# Mutating a nanobody against a carrier domain-containing protein

The starting design is a nanobody that sits against helices and loops of a carrier domain-containing protein from Streptosporangiales, using all three binding loops (CDRs) and part of its framework. Every structure and binding effect here is computed, not measured.

Target: MNESEVADVLRKYLTERILDASDVEIELNTPLLEWGILNSLTTTRLVGFIREQFGIEIPVEEMVGENFKDLLSISRLVTGLGGE

Starting nanobody: QVQLVESGGALVQPGGSLRLSCAASGFAVSNGLTRWYRQAPGKEREWVAAIFFNPDGTTYEDSVKGRFTISRDDARNTVYLQMNSLKPEDTAVYYCAARFYEDDDDPIDGGGYTHWGQGTQVTVSS

Predicted starting complex, target first:
């Protein structure tokens, strides 16, 4: 899957499962950490979803704010870890 | 015993302003996502605005951007919708809805359910 496809899957997971608000709009650059959409609990759940959905285990050293600040950053991380 | 109670709906003239309140009990508004929805007669309920865990995080449906502002007072456990430049098409019952996270929520299901208020009527008419 490319970055755009990964981002769409993650956006759907965040709005439907984390927020229970599929009609609320979040964008590729919505600041997920700053706005509290991702915190310690919801980030753990997102990492579990990525493992289940894409078969990708995110290394501990990649669990940094720069990689999780928005959907664009997460999508790039996931795509990069899954190879091409 | 989660409860959401909307208030502040009224009859106003076009161009007028109203502030709606959504008073919450049974959970902290700072620990969740709160949204405003509206439903006009004969129409589907539509999302209007949302305020995230950080109160600086707000989003709006396009038709209300620049006219409506969602905000939160954590000390009063209340979410507000300030509605300015009201138009007849804003006439609707306005509902607040919230989803919150408890410290001991089951991580598999993502926390509690979305809770809804009973609504408050806003009528914009001359």
């Amino acid at each position: 899957m490319n970055e755009s496809e990964v981002a769409d899957v993650l956006r759907k997971y965040l709005t439907e499962r984390i927020l229970d608000a599929s009609d609320v709009e979040i964008e590729l650059n919505t600041p997920l950490l700053e706005w509290g959409i991702l915190n310690s609990l919801t980030t753990t759940r997102l990492v579990g979803f990525i493992r289940e959905q894409f078969g990708i285990e995110i290394p501990v050293e990649e669990m940094v704010g720069e990689n999780f600040k928005d959907l664009l950053s997460i999508s790039r991380l996931v795509t990069g870890l899954g190879g091409e | 015993q989660v409860q959401l109670v909307e208030s502040g709906g009224a009859l106003v003239q076009p161009g007028g302003s109203l502030r709606l309140s959504c008073a919450a009990s049974g959970f902290a508004v700072s620990n969740g996502l709160t949204r405003w929805y509206r439903q006009a007669p004969g129409k589907e309920r539509e999302w209007v605005a949302a305020i995230f865990f950080n109160p600086d995080g707000t989003t709006y449906e396009d038709s209300v951007k620049g006219r409506f502002t969602i905000s939160r007072d954590d000390a009063r456990n209340t979410v507000y919708l300030q509605m300015n430049s009201l138009k007849p098409e804003d006439t609707a019952v306005y509902y607040c809805a919230a989803r919150f996270y408890e410290d001991d929520d089951d991580p598999i299901d993502g926390g509690g359910y979305t809770h809804w208020g009973q609504g408050t009527q806003v009528t914009v008419s001359s």

Numbering is sequential along each chain, with no antibody scheme applied. In CDR1, L33 rests on target L19, and R35 hydrogen-bonds to the backbone of target D20. CDR2 gathers around target W35, while CDR3 reaches target I18, D20 and T42. Framework residues Y37 and W47 together cover target D23 to E25.

Each design mutates the reference, the best nanobody so far, which is initially the starting design.

## G57K

Glycine 57 in CDR2 grazes target W35. What happens if it becomes lysine?

Prediction: Computed binding goes down sharply. No reliable pose emerges, so the new contacts are unknown. Lysine may need too much room, or the loop may depend on glycine's backbone freedom.

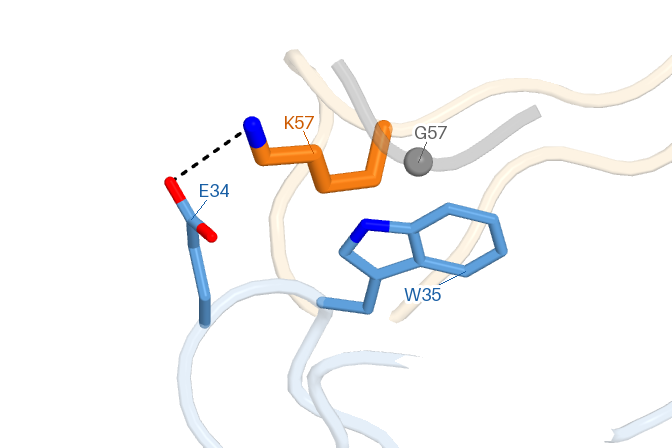
G57K near target E34 and W35, with the old side chain gray, the new one orange and target residues blue. Here and below, any dashes link polar atoms that lie close in one sampled model; the text follows the consensus of the predictions, so the two can differ.

## G110D

How does an aspartate fare in place of glycine 110 in CDR3?

Prediction: The design scores about level with the reference, which stays. Neither residue makes lasting contact with the target, so the added charge probably has little to act on.

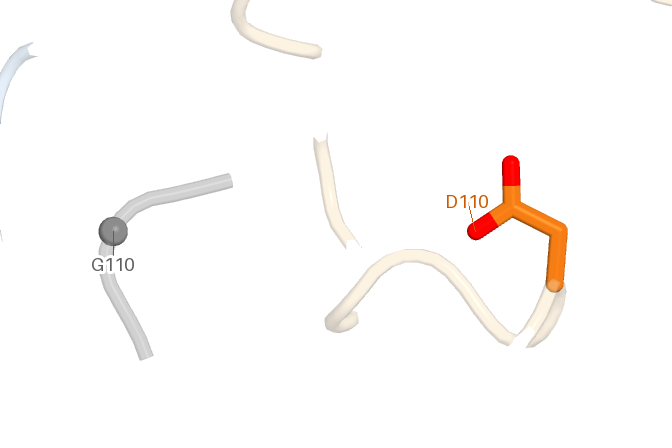
G110D, with the old binder laid onto the new pose and no target residue close enough to draw.

## R99L

What if arginine 99 in CDR3 gives way to a nonpolar leucine?

Prediction: Computed binding is essentially unchanged, and R99 is kept. Arginine lies against target D20 but also near the like charge of target R45. Leucine leans on target L19 instead. A hydrophobic contact and relief from repulsion may offset the lost contact.

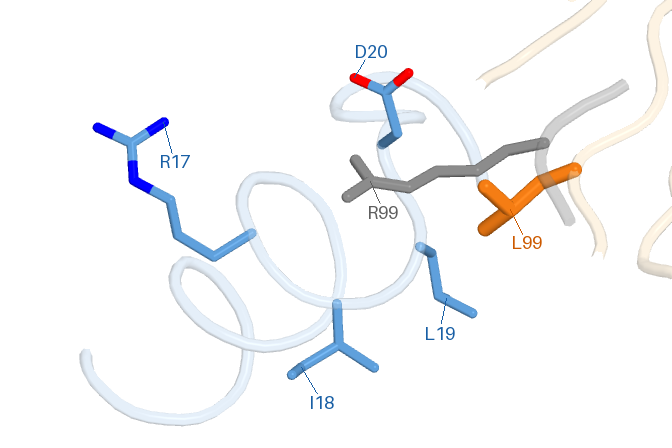
R99L beside target R17, I18, L19 and D20.

## N54L and P55G

What follows when CDR2 takes leucine at 54 and glycine at 55?

Prediction: This design scores above the reference and replaces it, carrying both mutations forward. Residue 54 loses a hydrogen bond to the backbone of target E34, but keeps its backbone bond and packing with target W35 and adds contact with G36. G55 brushes target E34 and W35, where proline had no steady contact, and binder F53 reaches target L19. The loop may settle more snugly, though neither mutation can be credited alone.

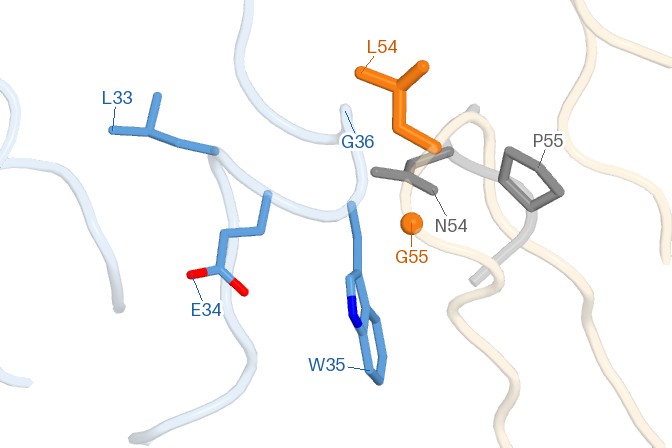
N54L and P55G beside target L33, E34, W35 and G36.

## G57R and Y101L

How does arginine at 57 in CDR2 combine with leucine at 101 in CDR3?

Prediction: The pair scores far below the reference. G57 skimmed target W35 and Y101 lay against target I18 and T42, but the mutant cannot be placed with confidence. The earlier lysine result makes position 57 a suspect, although losing the tyrosine ring could also matter.

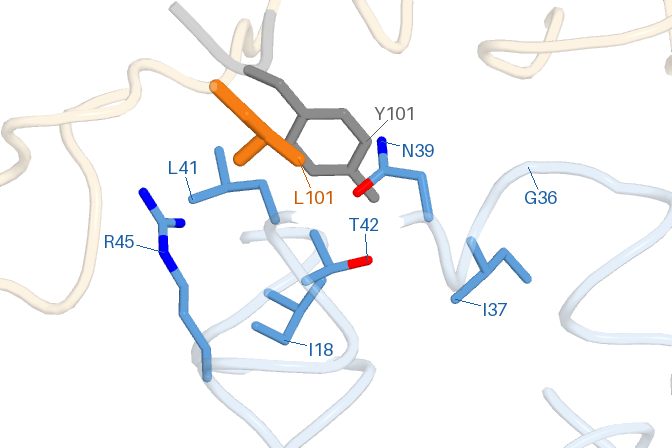
Y101L among target I18, G36, I37, N39, L41, T42 and R45.

## A50Y and T114H

What do two rings do, tyrosine at 50 in CDR2 and histidine at 114 in CDR3?

Prediction: Computed binding goes down steeply. In the reference, the small A50 meets target V24, and T114 hydrogen-bonds to the backbone and side chain of target D20. The mutant has no dependable pose. Crowding at the first site and broken bonds at the second are both plausible.

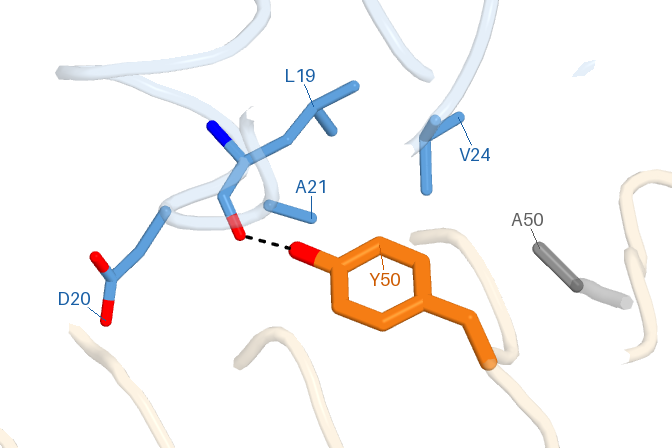
A50Y near target L19, D20, A21 and V24.

## G57A

What does a single methyl group do at position 57 of CDR2?

Prediction: Alanine scores below the reference. It presses on target W35 more fully than glycine does, so contacts alone do not explain the loss. As with lysine and arginine, a side chain here may disturb a loop shape that suits glycine.

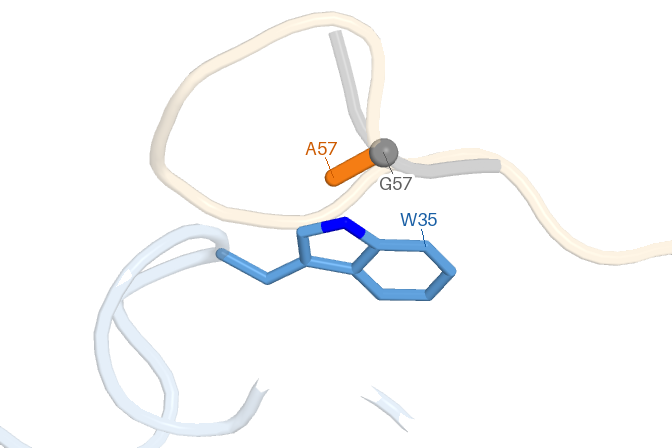
G57A next to target W35.

## R99G

What happens when position 99 in CDR3 has no side chain?

Prediction: The design scores far below the reference. R99 lay against target D20 and hydrogen-bonded to the backbone of target I18, whereas glycine yields no trustworthy pose. Since leucine was tolerated, lost bulk or a looser loop is a likelier cause than lost charge.

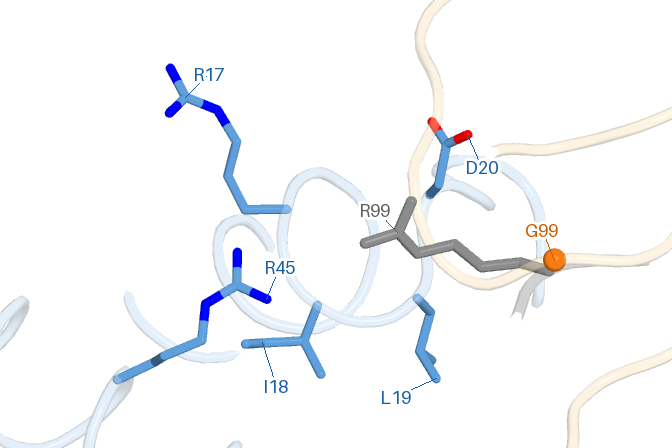
R99G laid onto the earlier design's pose, with target R17, I18, L19, D20 and R45.

## T59Y

In the reference, T59 of CDR2 lightly touches target V24 and E25. How does tyrosine compare?

Prediction: Computed binding goes down by a wide margin. Without a convincing pose the cause is uncertain, but the ring may not fit. A light contact need not mean there is room to fill.

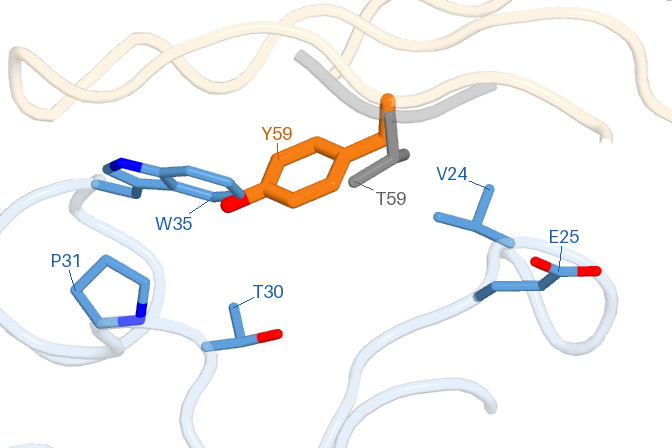
T59Y laid onto the earlier design's pose, with target V24, E25, T30, P31 and W35.

## F52M

What comes of exchanging phenylalanine 52 in CDR2 for methionine, another hydrophobic residue?

Prediction: Methionine scores far below the reference. The phenyl ring sits against target I26, W35 and I37, and the mutant finds no clear placement. This nonpolar patch seems to prefer a broad, rigid ring to a flexible chain.

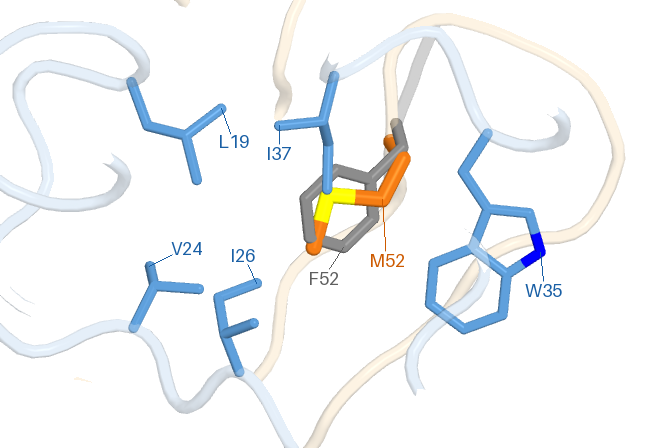
F52M among target L19, V24, I26, W35 and I37.

## T114V

Valine resembles threonine in shape but has a methyl for its hydroxyl. What does it do at 114 in CDR3?

Prediction: Computed binding goes down. The hydrogen bonds to target D20 disappear, leaving a glancing touch. Because size hardly changes, the hydroxyl is probably what suits this polar spot.

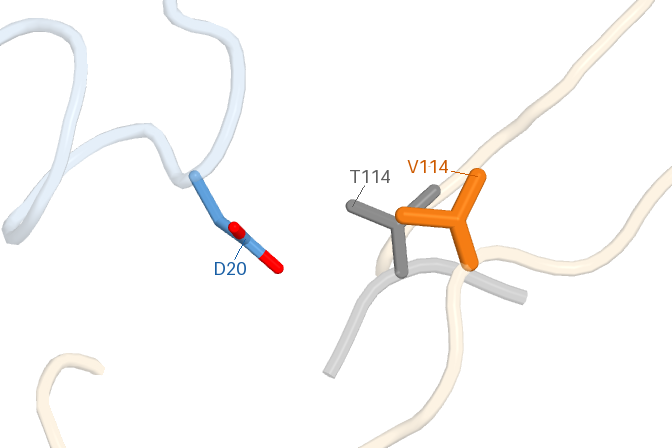
T114V next to target D20.

## F53I

How does a branched isoleucine compare with phenylalanine 53 in CDR2?

Prediction: It scores below the reference. F53 contacts target L19 and G36 and shares a backbone hydrogen bond with target W35. Isoleucine only skims W35 and G36, although binder F52 picks up contact with L19. The ring may help hold its own backbone in bonding position.

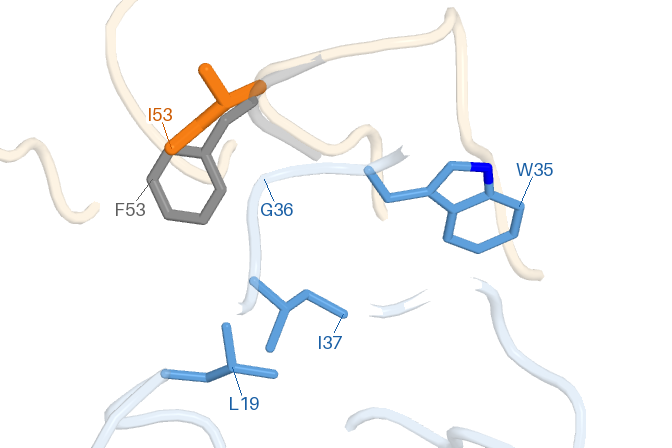
F53I near target L19, W35, G36 and I37.

## L54F

What if leucine 54 in CDR2 becomes an aromatic phenylalanine?

Prediction: Computed binding goes down. Phenylalanine still lies on target W35 and G36, but the backbone hydrogen bond with W35 is gone. Accommodating the ring may pull the backbones out of alignment.

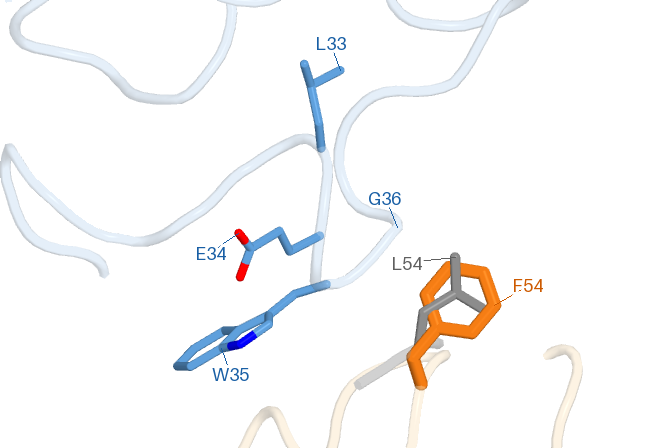
L54F beside target L33, E34, W35 and G36.

## L54Q

And what if the same leucine becomes a polar glutamine?

Prediction: Computed binding goes up, and Q54 joins the reference. Glutamine keeps the backbone bond to target W35 and the packing against W35 and G36. Elsewhere, target E25 loses both its contact with binder W47 and its closeness to the like-charged binder D62. Less repulsion may help, but the local contacts do not explain the gain.

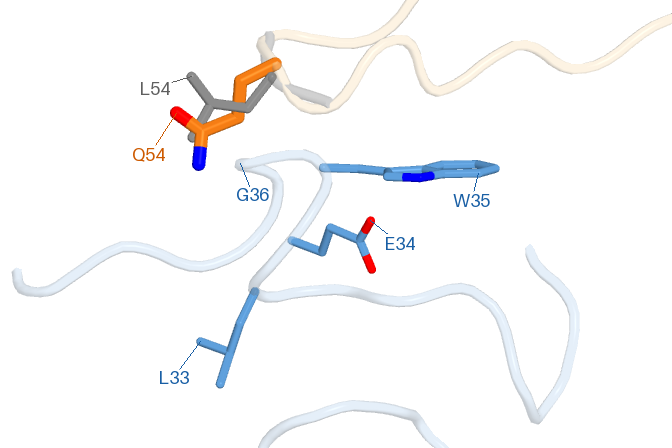
L54Q beside target L33, E34, W35 and G36.

## R99Q

How does a neutral glutamine fare in place of arginine 99 in CDR3?

Prediction: The design scores below the reference. Glutamine hydrogen-bonds to the backbone of target I18 and L19 and still rests on L19, but gives up arginine's contact with D20. Binder F52 also leaves target I26, and backbone-mediated bonds from binder Y101 to target G36 and from binder T114 to target D20 vanish. These scattered losses may outweigh the added bond.

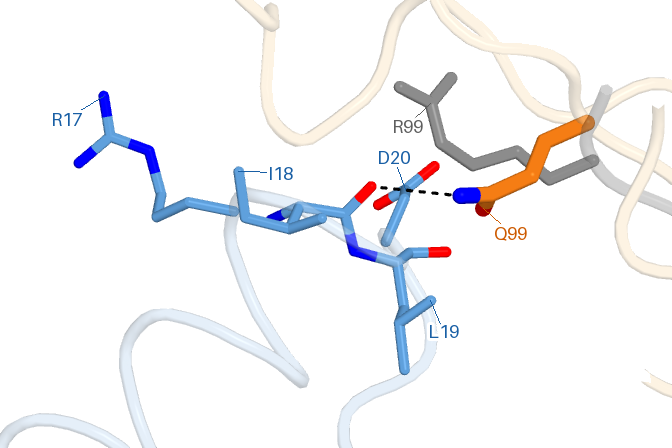
R99Q beside target R17, I18, L19 and D20.

## Q54G and R99T

What results from glycine at 54 in CDR2 together with threonine at 99 in CDR3?

Prediction: Computed binding goes down. Position 54 loses steady contact, and neighboring F53 loses its backbone bond to target W35. T99 touches target L19 and bonds to its backbone, but no longer reaches I18 or D20. New contacts from binder Y101 and G112 to target I18 apparently fail to compensate. Either mutation, or both, could be responsible.

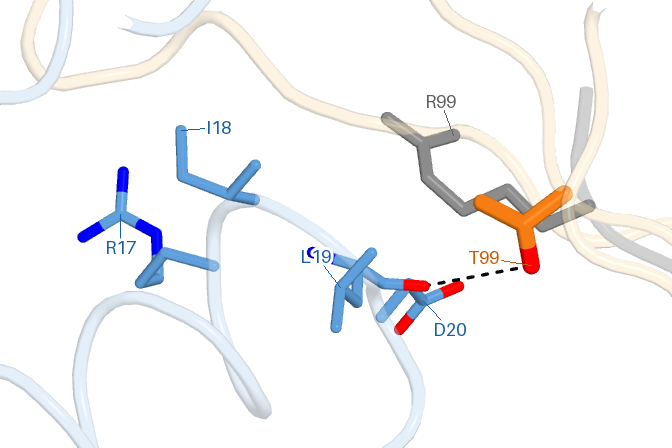
R99T beside target R17, I18, L19 and D20.

## R35Y and G57A

What happens when tyrosine replaces arginine 35 in CDR1, alongside alanine at 57 in CDR2?

Prediction: This pair scores far below the reference. The pose shifts, with Y35 bonding to the backbone of target L19 instead of D20, and A57 pressing on target W35. Binder R99 gains a salt bridge to target D20, but binder L33 leaves target L19 and binder Y37 releases target D23. Alanine alone cost less in an earlier reference, which suggests that R35Y adds to the loss.

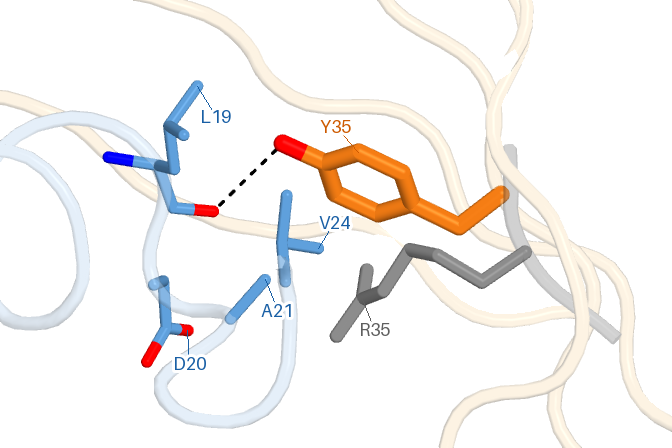
R35Y near target L19, D20, A21 and V24.

## L33F

Leucine 33 in CDR1 rests on target L19. What does phenylalanine do there?

Prediction: The design scores above the reference and takes its place. The ring keeps target L19 and extends to A21 and V24, plausibly covering this nonpolar patch more fully. Binder R99 gains a salt bridge to target D20, and binder W47 and F52 gain packing, while binder R35, F53 and T59 lose some.

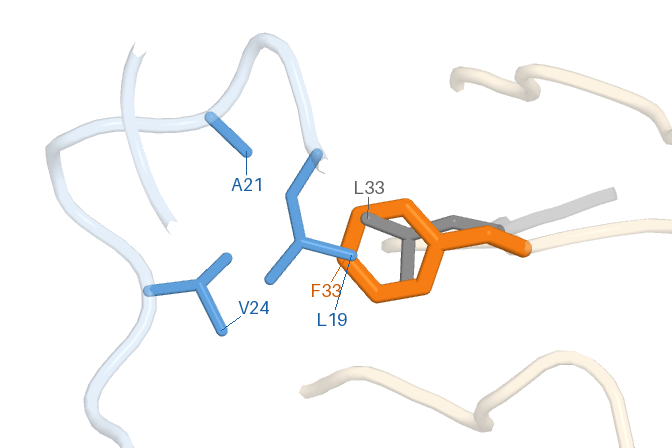
L33F among target L19, A21 and V24.

## The design with L33F, Q54 and P55G

The best design overall carries L33F, N54Q (reached by way of leucine) and P55G. It scores far above the starting design, and its interface is predicted with confidence.

Final nanobody: QVQLVESGGALVQPGGSLRLSCAASGFAVSNGFTRWYRQAPGKEREWVAAIFFQGDGTTYEDSVKGRFTISRDDARNTVYLQMNSLKPEDTAVYYCAARFYEDDDDPIDGGGYTHWGQGTQVTVSS

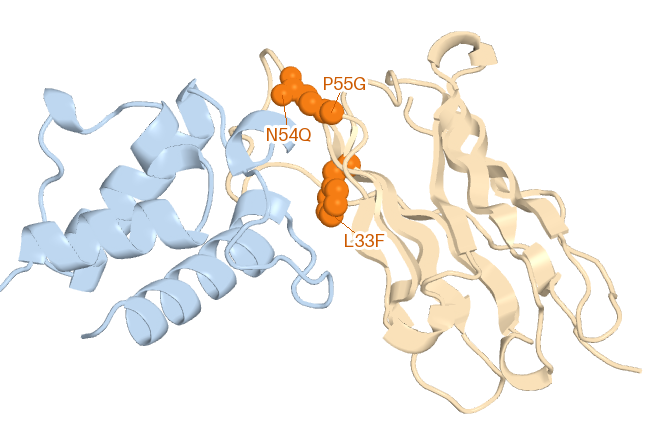
The whole final complex, with the target pale blue, the binder pale orange and side chains that differ from the start as orange spheres.

## What this target wants from a binder

The predictions favor aromatic rings over the target's nonpolar surface: binder F33 on target L19, A21 and V24, and binder F52 on target L19, I26, W35 and I37. They also favor backbone hydrogen bonds from binder positions 53 and 54 to target W35, best served among the residues tried by phenylalanine and glutamine, with glycine following at 55.

The target's acidic loop is met by polar partners. Binder R35 bonds to the backbone of target D20, the T114 hydroxyl and R99 engage its side chain, and binder Y37 bonds to target D23. Position 99 seems to need a substantial hydrocarbon portion, as in arginine or leucine, more than a charge.

The predictions argue against adding a side chain at binder position 57, placing a large ring at 54 or 59, removing the rings at 52 or 53, or stripping away the side chain at 99 or the hydroxyl at 114. Keeping binder R35, A50 and Y101 is also prudent, though each was changed only alongside another mutation.